Student: The target is a YkgJ family cysteine cluster protein from Planctomycetota: MSDPAPWYAEGLRFTCTQCGNCCRGPEPGYVEVDADEVAAIAGFLGIDVREFGKRYLRRAAHGAVSLTEKPNLDCVFWRDGVGCEVYEVRPVQCRTFPFWPEVLESEDSWLEYSAECPGMDRGKRYTLAQIERSLHEGQPTGRSRKLPLA

The starting minibinder is: RKFRIRKRRRRRMRRIVIEVIREFKRNGGDDEELLERLLNKLAEEFKDAGMPVSYERLLRIYDRVQ

This is the structural model for those sequences.
Amino acid sequence: MSDPAPWYAEGLRFTCTQCGNCCRGPEPGYVEVDADEVAAIAGFLGIDVREFGKRYLRRAAHGAVSLTEKPNLDCVFWRDGVGCEVYEVRPVQCRTFPFWPEVLESEDSWLEYSAECPGMDRGKRYTLAQIERSLHEGQPTGRSRKLPLA
Amino acid sequence: RKFRIRKRRRRRMRRIVIEVIREFKRNGGDDEELLERLLNKLAEEFKDAGMPVSYERLLRIYDRVQ
């Protein structure tokens, strides 16, 4: 039972500056959403879930549902000069960044992502317990695949 | 785990920073003027790619890269 502590055992600092680097193209983003997240965002925007699905969702690989993109491949909710238009109700995938398995894989991975995310190593210090909770919350559940689009 | 994270070009840009810094350190790494030129060049390349990164952040990454 000799498990070494993770390299981030002393905690990590992060704050989102809404710089947009993770939200913008030129490659499409895959922001998976489930029914609860769709309902939350649709409610925030004041539209029903069916209209939301027609305007803001697309079917992604393996049957999962994603937020769609603008023609320039920015996230549909990113707006230059404003930020994320649905920040308050953003999906768990966006809310848990940078505490993803691939970002936390090693200190090198963290440093690589920090080159494009000015909020990494700044702001609030997240404890190990908080980081681990965020990792668990962000794990895929398969519920996105069950969303009907049509 | 295969958390496919989109953004192939951006991933390549991120990896270049660590690789370039590591190579600079491997090749001696003590010339402060050369380091400053390297980090400024990296900052310009990121700015040109639409991913601006400050010199200060690059220097902080430099200090932590093994």
């Amino acid at each position: 039972m000799s498990d070494p502590a993770p390299w981030y055992a002393e905690g990590l600092r992060f704050t989102c500056t809404q710089c947009g680097n993770c939200c913008r193209g030129p490659e499409p983003g895959y922001v998976e959403v489930d029914a609860d997240e769709v309902a939350a965002i649709a409610g925030f925007l004041g539209i029903d879930v069916r209209e939301f699905g027609k305007r803001y969702l697309r079917r992604a690989a393996h049957g999962a549902v994603s937020l769609t993109e603008k023609p320039n491949l920015d996230c549909v909710f990113w707006r230059d000069g404003v930020g994320c238009e649905v920040y308050e109700v953003r999906p768990v995938q966006c809310r848990t960044f940078p505490f993803w398995p691939e970002v936390l894989e090693s200190e090198d991975s963290w440093l690589e992502y920090s080159a494009e995310c000015p909020g990494m190593d700044r702001g609030k210090r997240y404890t190990l317990a908080q980081i681990e909770r965020s990792l668990h919350e962000g794990q895929p559940t398969g519920r996105s695949r069950k969303l009907p689009l049509a | 785990r295969k958390f496919r994270i989109r953004k192939r070009r951006r991933r390549r840009m991120r990896r270049i920073v660590i690789e370039v810094i590591r190579e600079f350190k491997r090749n001696g790494g003590d010339d402060e003027e050369l380091l400053e030129r390297l980090l400024n060049k990296l900052a310009e390349e990121f700015k040109d790619a639409g991913m601006p990164v400050s010199y200060e952040r690059l220097l902080r990454i430099y200090d932590r890269v093994q």

All structures and outcomes here are computed predictions, untested by experiment.

I need a binder at least as good as this one. Does F3P/I61V clear that bar?

Tutor: No, it is predicted to fall short. The binder's Ile61 originally rests against target Ala115, while its Phe3 has no stable partner. The mutant cannot be placed reliably, so neither replacement can be singled out.

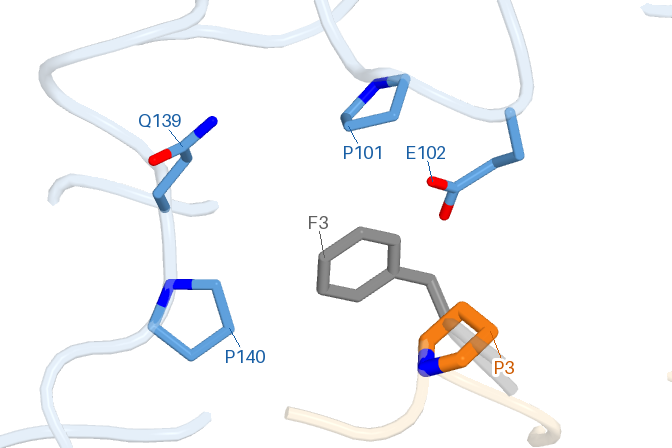
F3P near target Pro101 and Glu102, with the old side chain gray, the new one orange and target residues blue. Here and below, any dashes link polar atoms that lie close in one sampled model; only those that persist from model to model count as bonds in the text.

Student: Does binding survive R10H/R15E intact?

Tutor: No, predicted binding weakens greatly, leaving no trustworthy pose. Binder Arg10 had hydrogen-bonded to the target's Asn21 and Gly25 backbones and paired with its Glu116. Histidine is shorter and mostly neutral, and Glu15 brings negative charge near target Glu112; either might hurt.

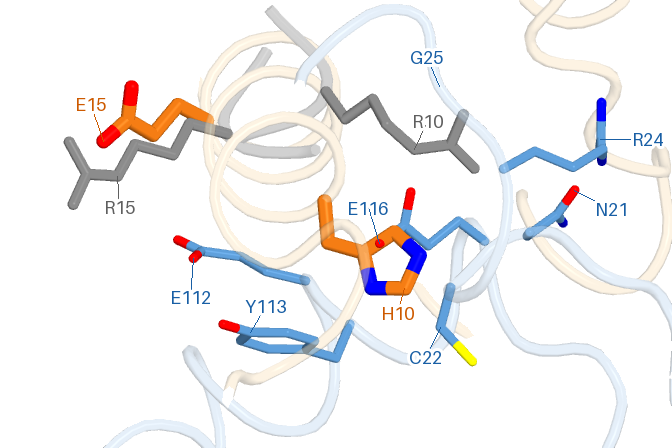
R10H/R15E laid onto the earlier pose, with target Asn21, Gly25, Glu112 and Glu116.

Student: How does I5T/R22K/M51E affect recognition of the target?

Tutor: Predicted recognition suffers badly, and placement becomes uncertain. The replaced residues had touched target Trp100, Asp108 and Glu116, respectively. Swapping methionine for an acid beside Glu116 could cause repulsion, but that is only one suspect among three.

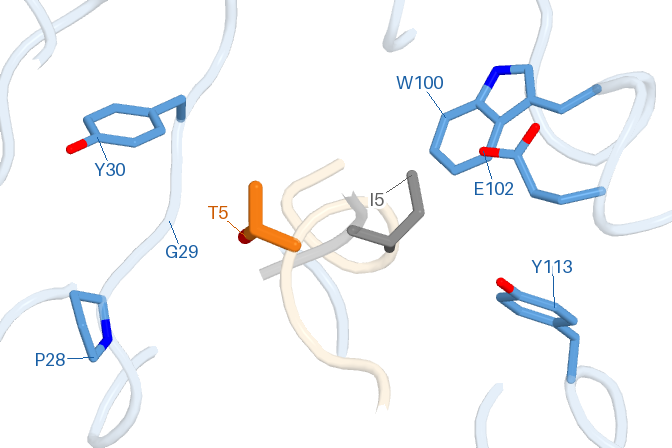
I5T with target Tyr30 and Trp100.

Student: Determine whether binding rises after R4K.

Tutor: No, it stays about flat in the prediction. Lysine gives up the arginine's packing against target Tyr30, and binder Ile5 leaves target Trp100, so both contacts seem dispensable here. The starting design remains the incumbent.

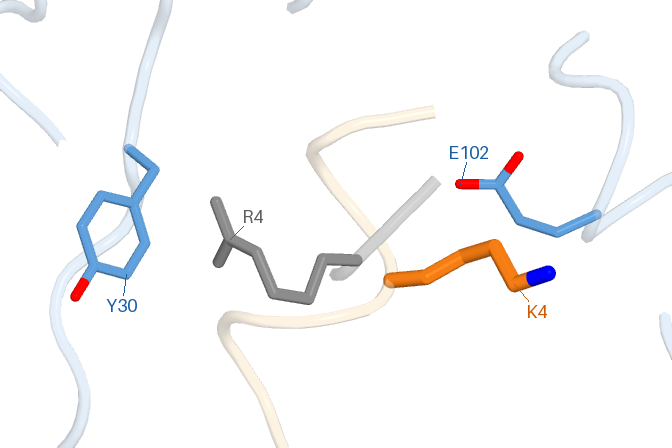
R4K with target Tyr30 and Glu102.

Student: Which direction does binding move with R15K/V17M?

Tutor: Upward, the prediction says, making this the incumbent. Both positions on the binder's first helix previously just grazed the target. Now Lys15 forms a salt bridge with target Glu112, and the longer Met17 packs against target Ala115. Binder Arg9 also pairs with target Glu27, so the credit cannot be divided.

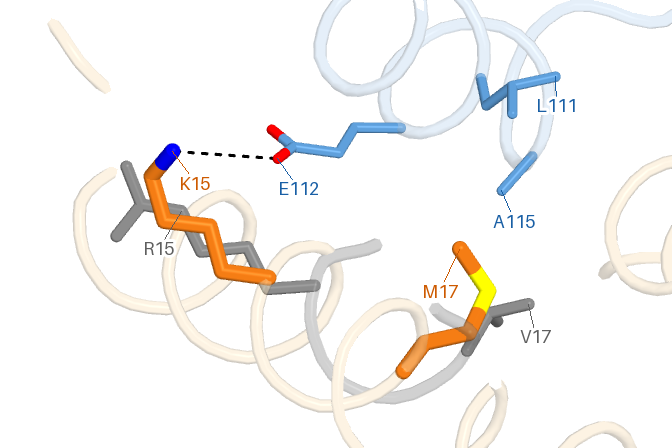
R15K/V17M with target Glu112 and Ala115.

Student: Does I5G at least match the incumbent?

Tutor: Yes, it is predicted to surpass it, and is kept. Position 5, in the binder's N-terminal loop, only brushes the target before and after. Yet binder Arg1 now reaches target Trp100, while Lys2 engages the target's Cys23 and Glu27 backbone. Glycine's flexibility may let the tip settle in.

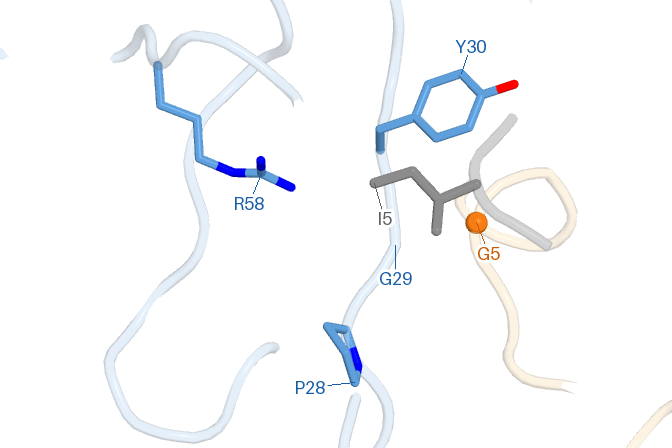
I5G with target Pro28, Gly29 and Tyr30.

Student: Does binding come through R9K/M17D intact?

Tutor: No, modelled binding weakens sharply, and the pose changes. Binder position 9 loses its salt bridge to target Glu27, and position 17 its packing on target Ala115. Aspartate probably suits that small nonpolar side chain poorly, though it is not tested alone.

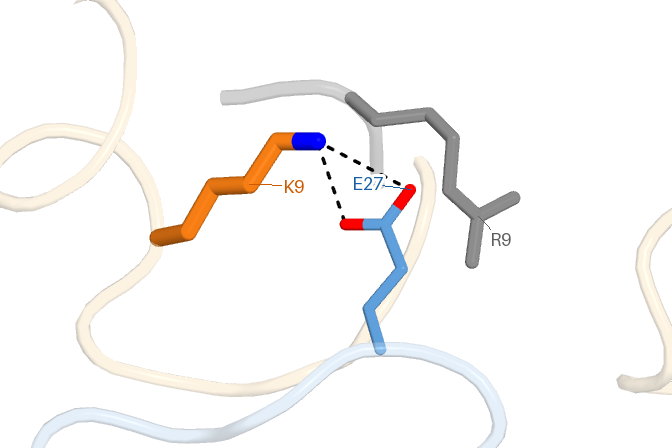
R9K beside target Glu27, with the old binder laid onto the new pose.

Student: Could you help me understand the effect of P52R on recognition?

Tutor: Predicted recognition suffers. In the loop before the binder's third helix, proline scarcely met target Ala115; arginine hydrogen-bonds with target Asn21 and Gly25 but approaches the positive Arg24. Binder Arg14, Met17 and Arg57 also lose contacts with target Glu116, Ala115 and Pro118. In this setting, the costs apparently outweigh the new bonds.

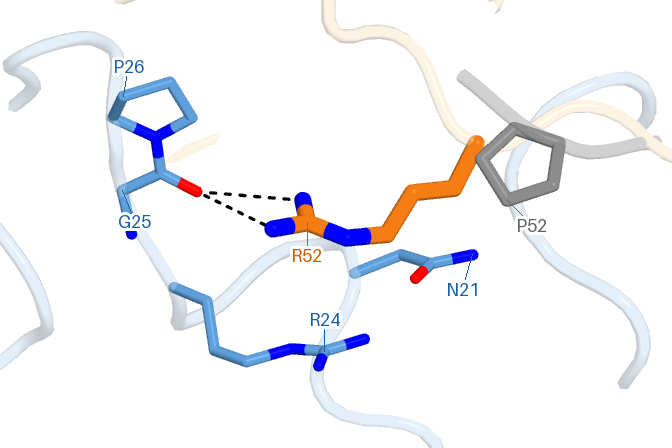
P52R with target Asn21, Arg24 and Gly25.

Student: Does binding rise after R9K/R22N/R57P?

Tutor: No, it is computed to fall steeply, with no dependable pose. The three arginines had formed salt bridges with target Glu27, Asp108 and Asp121, and binder Arg57 also bonded to the target backbone at Ser114, Pro118 and Met120. Proline cannot donate those bonds and may distort the third helix.

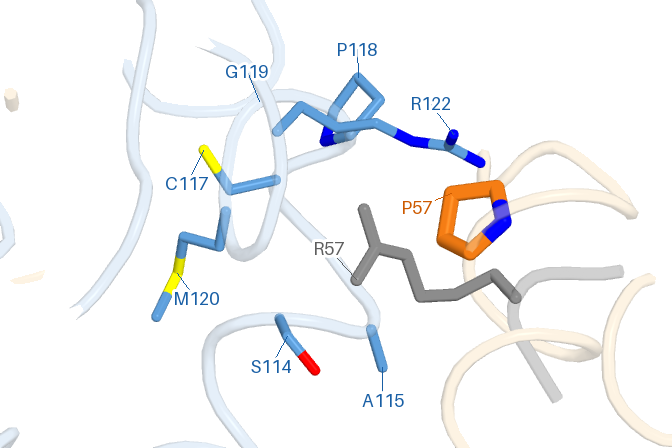
R57P with target Ser114, Pro118 and Met120.

Student: Which way does binding move with R1V/K2S?

Tutor: Downward, by prediction. Binder Arg1 had nestled among target Cys22, Cys94, Phe97 and Trp100, while Lys2 bonded to the target's Cys22 backbone and paired with its Glu69. Valine and serine merely skim target Tyr30, suggesting that the tip has lost its anchor.

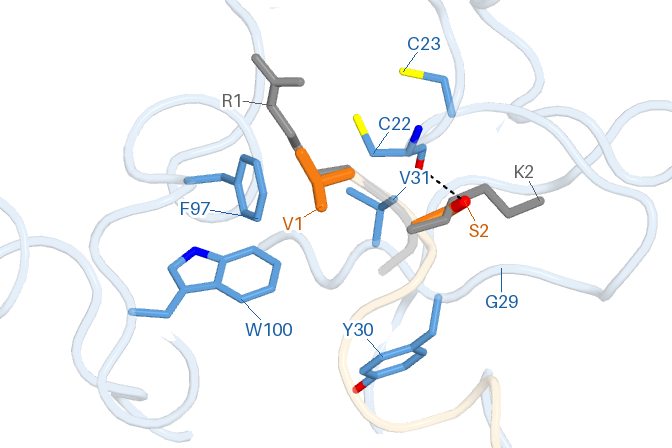
R1V/K2S with target Cys22, Tyr30, Phe97 and Trp100.

Student: Does F3P alone meet the incumbent's standard?

Tutor: No, it falls short in the prediction. In the incumbent, binder Phe3 lies against target Cys22, Phe97, Trp100 and Tyr113. Proline holds none of these, and binder Arg1 and Lys2 lose contacts too. The ring probably secures the whole tip in this aromatic patch.

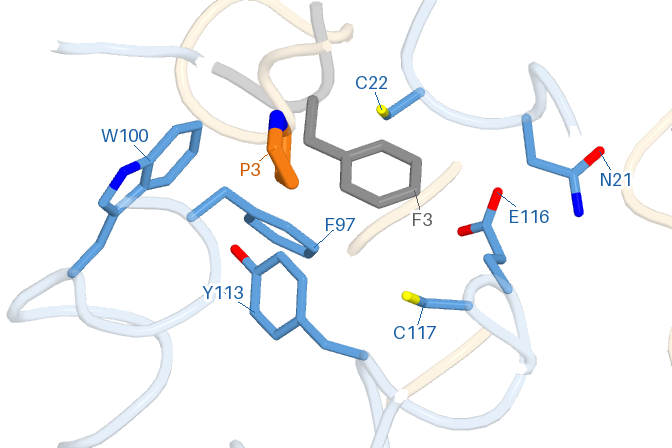
F3P with target Cys22, Phe97, Trp100 and Tyr113.

Student: Does binding survive R1H/P52R/R60H?

Tutor: Yes, predicted binding improves, giving a new incumbent. Binder His1 retains most of the arginine's packing, including target Phe97 and Trp100. His60 packs and hydrogen-bonds with target Asp121, and removes a positive charge near target Arg122, perhaps easing repulsion. Arg52 makes the same contacts as when it lost alone, so its companions may compensate for it or change its effect.

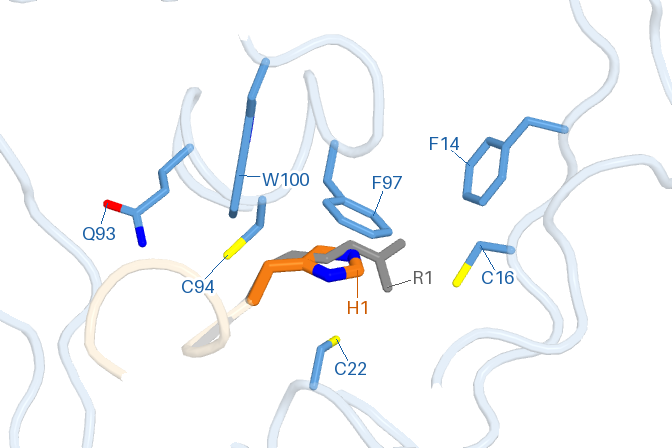
R1H with target Cys22, Cys94, Phe97 and Trp100.

Student: What does H1P/I18L do to recognition?

Tutor: Modelled recognition improves, and both replacements carry forward. Binder Pro1 keeps histidine's packing and backbone bond to target Gln93, so this pocket seems not to require a charged side chain. On the first helix, Leu18 adds target Asp108 to isoleucine's contacts with Leu111 and Glu112. Either could explain the gain.

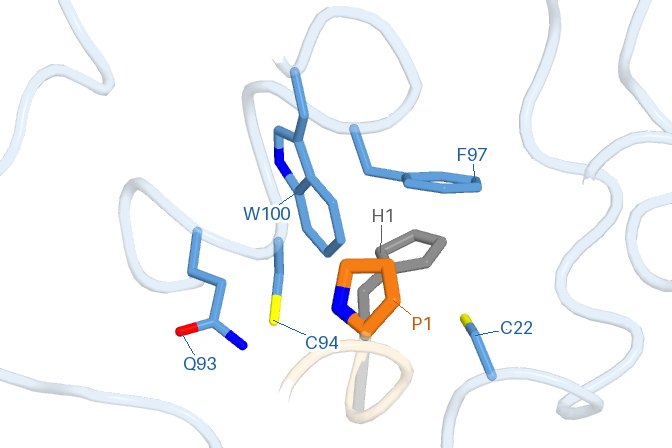
H1P with target Gln93, Cys94, Phe97 and Trp100.

Student: Determine whether binding rises after F3L/R22S/R57K.

Tutor: No, predicted binding drops heavily. Binder Leu3 misses target Trp100 and Glu116, and Ser22 loses the salt bridge to target Asp108. Lys57 keeps the bond to the target's Met120 backbone but drops those to Ser114 and Cys117, plausibly because lysine lacks arginine's spread of donors. The blame cannot be apportioned.

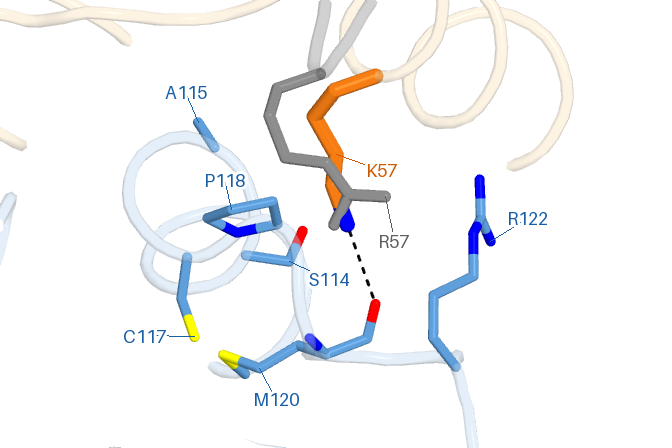
R57K with target Ser114, Cys117 and Met120.

Student: Which direction does binding take with R6I/K15R?

Tutor: Neither; it is predicted to stay about flat, and the incumbent stands. Binder position 6 loses hydrogen bonds to the target's Asn21 and Arg24 backbones, and position 15 its salt bridge to target Glu112. These may be minor, or offset by new packing elsewhere, such as binder Phe3 against target Asn21.

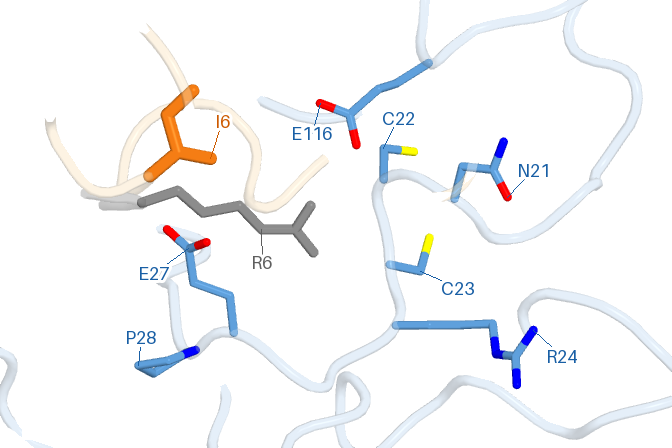
R6I with target Asn21, Arg24 and Glu27.

Student: Is R6Q/R10M at least as good as the incumbent?

Tutor: Yes, it roughly matches it in the prediction, without displacing it. Binder Gln6 trades arginine's backbone partners for a hydrogen bond to target Glu116. Met10 gives up salt bridges to target Glu27 and Glu116 but packs on Glu27. Charge at these two positions therefore looks optional in this design.

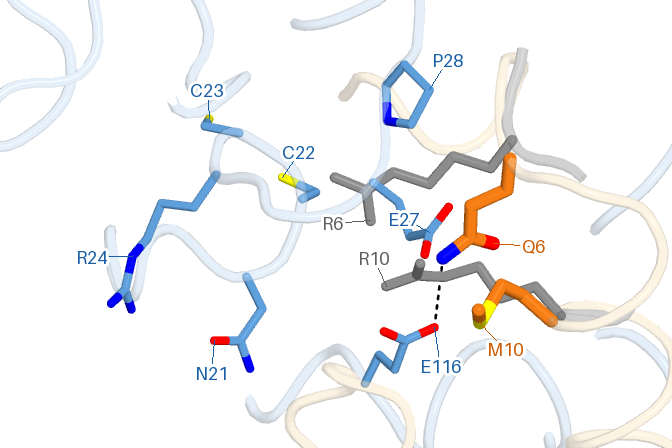
R6Q/R10M with target Asn21, Glu27 and Glu116.

Student: Does binding remain intact with R52I/V53A/R64S?

Tutor: No, computed binding weakens greatly. Binder Ile52 still touches target Asn21 but loses arginine's hydrogen bonds, Ala53 still meets target Ala115, and Ser64 keeps target Leu111 while losing the salt bridge to Asp121. The lost polar contacts may matter, but no replacement is isolated.

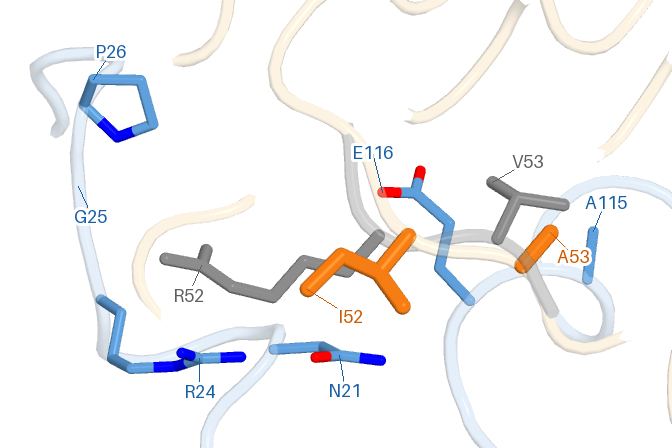
R52I/V53A with target Asn21, Gly25 and Ala115.

Student: Which design is best overall, and what does this target want?

Tutor: The best carries R1P/I5G/R15K/V17M/I18L/P52R/R60H and is predicted to bind far better than the start, with a confidently modelled interface: PKFRGRKRRRRRMRKIMLEVIREFKRNGGDDEELLERLLNKLAEEFKDAGMRVSYERLLHIYDRVQ

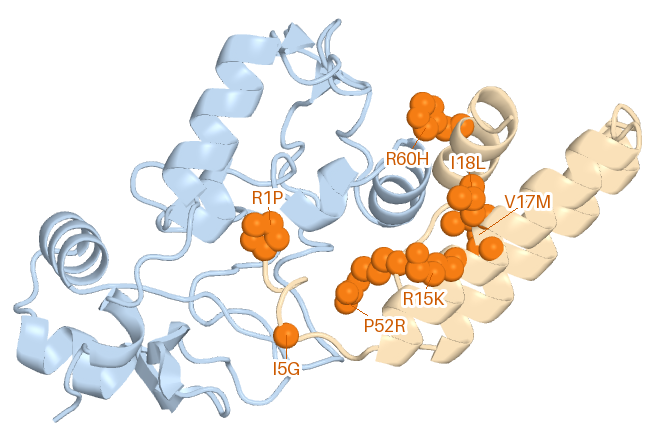
The final complex, with the target pale blue, the binder pale orange and side chains that differ from the start as orange spheres.

Tutor: The predictions favor an N-terminal tip seated against the target's cysteines and aromatic rings. That means a packing residue such as proline at binder position 1, lysine at 2 for target Glu69, phenylalanine at 3 for target Phe97, Trp100 and Tyr113, and flexible glycine at 5.

Along the first helix, they favor leucine at 18 against target Leu111, with Arg14 and Arg22 facing target Glu116 and Asp108. On the third helix, they favor Arg57 for the target's backbone, and His60 and Arg64 for its Asp121. Much of this evidence comes from combined replacements. Binder positions 6, 10 and 15 allow some variation, and Arg52 appears in a winner only with other changes.

The predictions argue against proline at 3, shortening residues 1 and 2 together, and replacing Arg22 or Arg57. Acids at 15, 17 or 51, facing the target's acidic Asp108–Glu116 helix, also appear only in mutants predicted to bind far worse.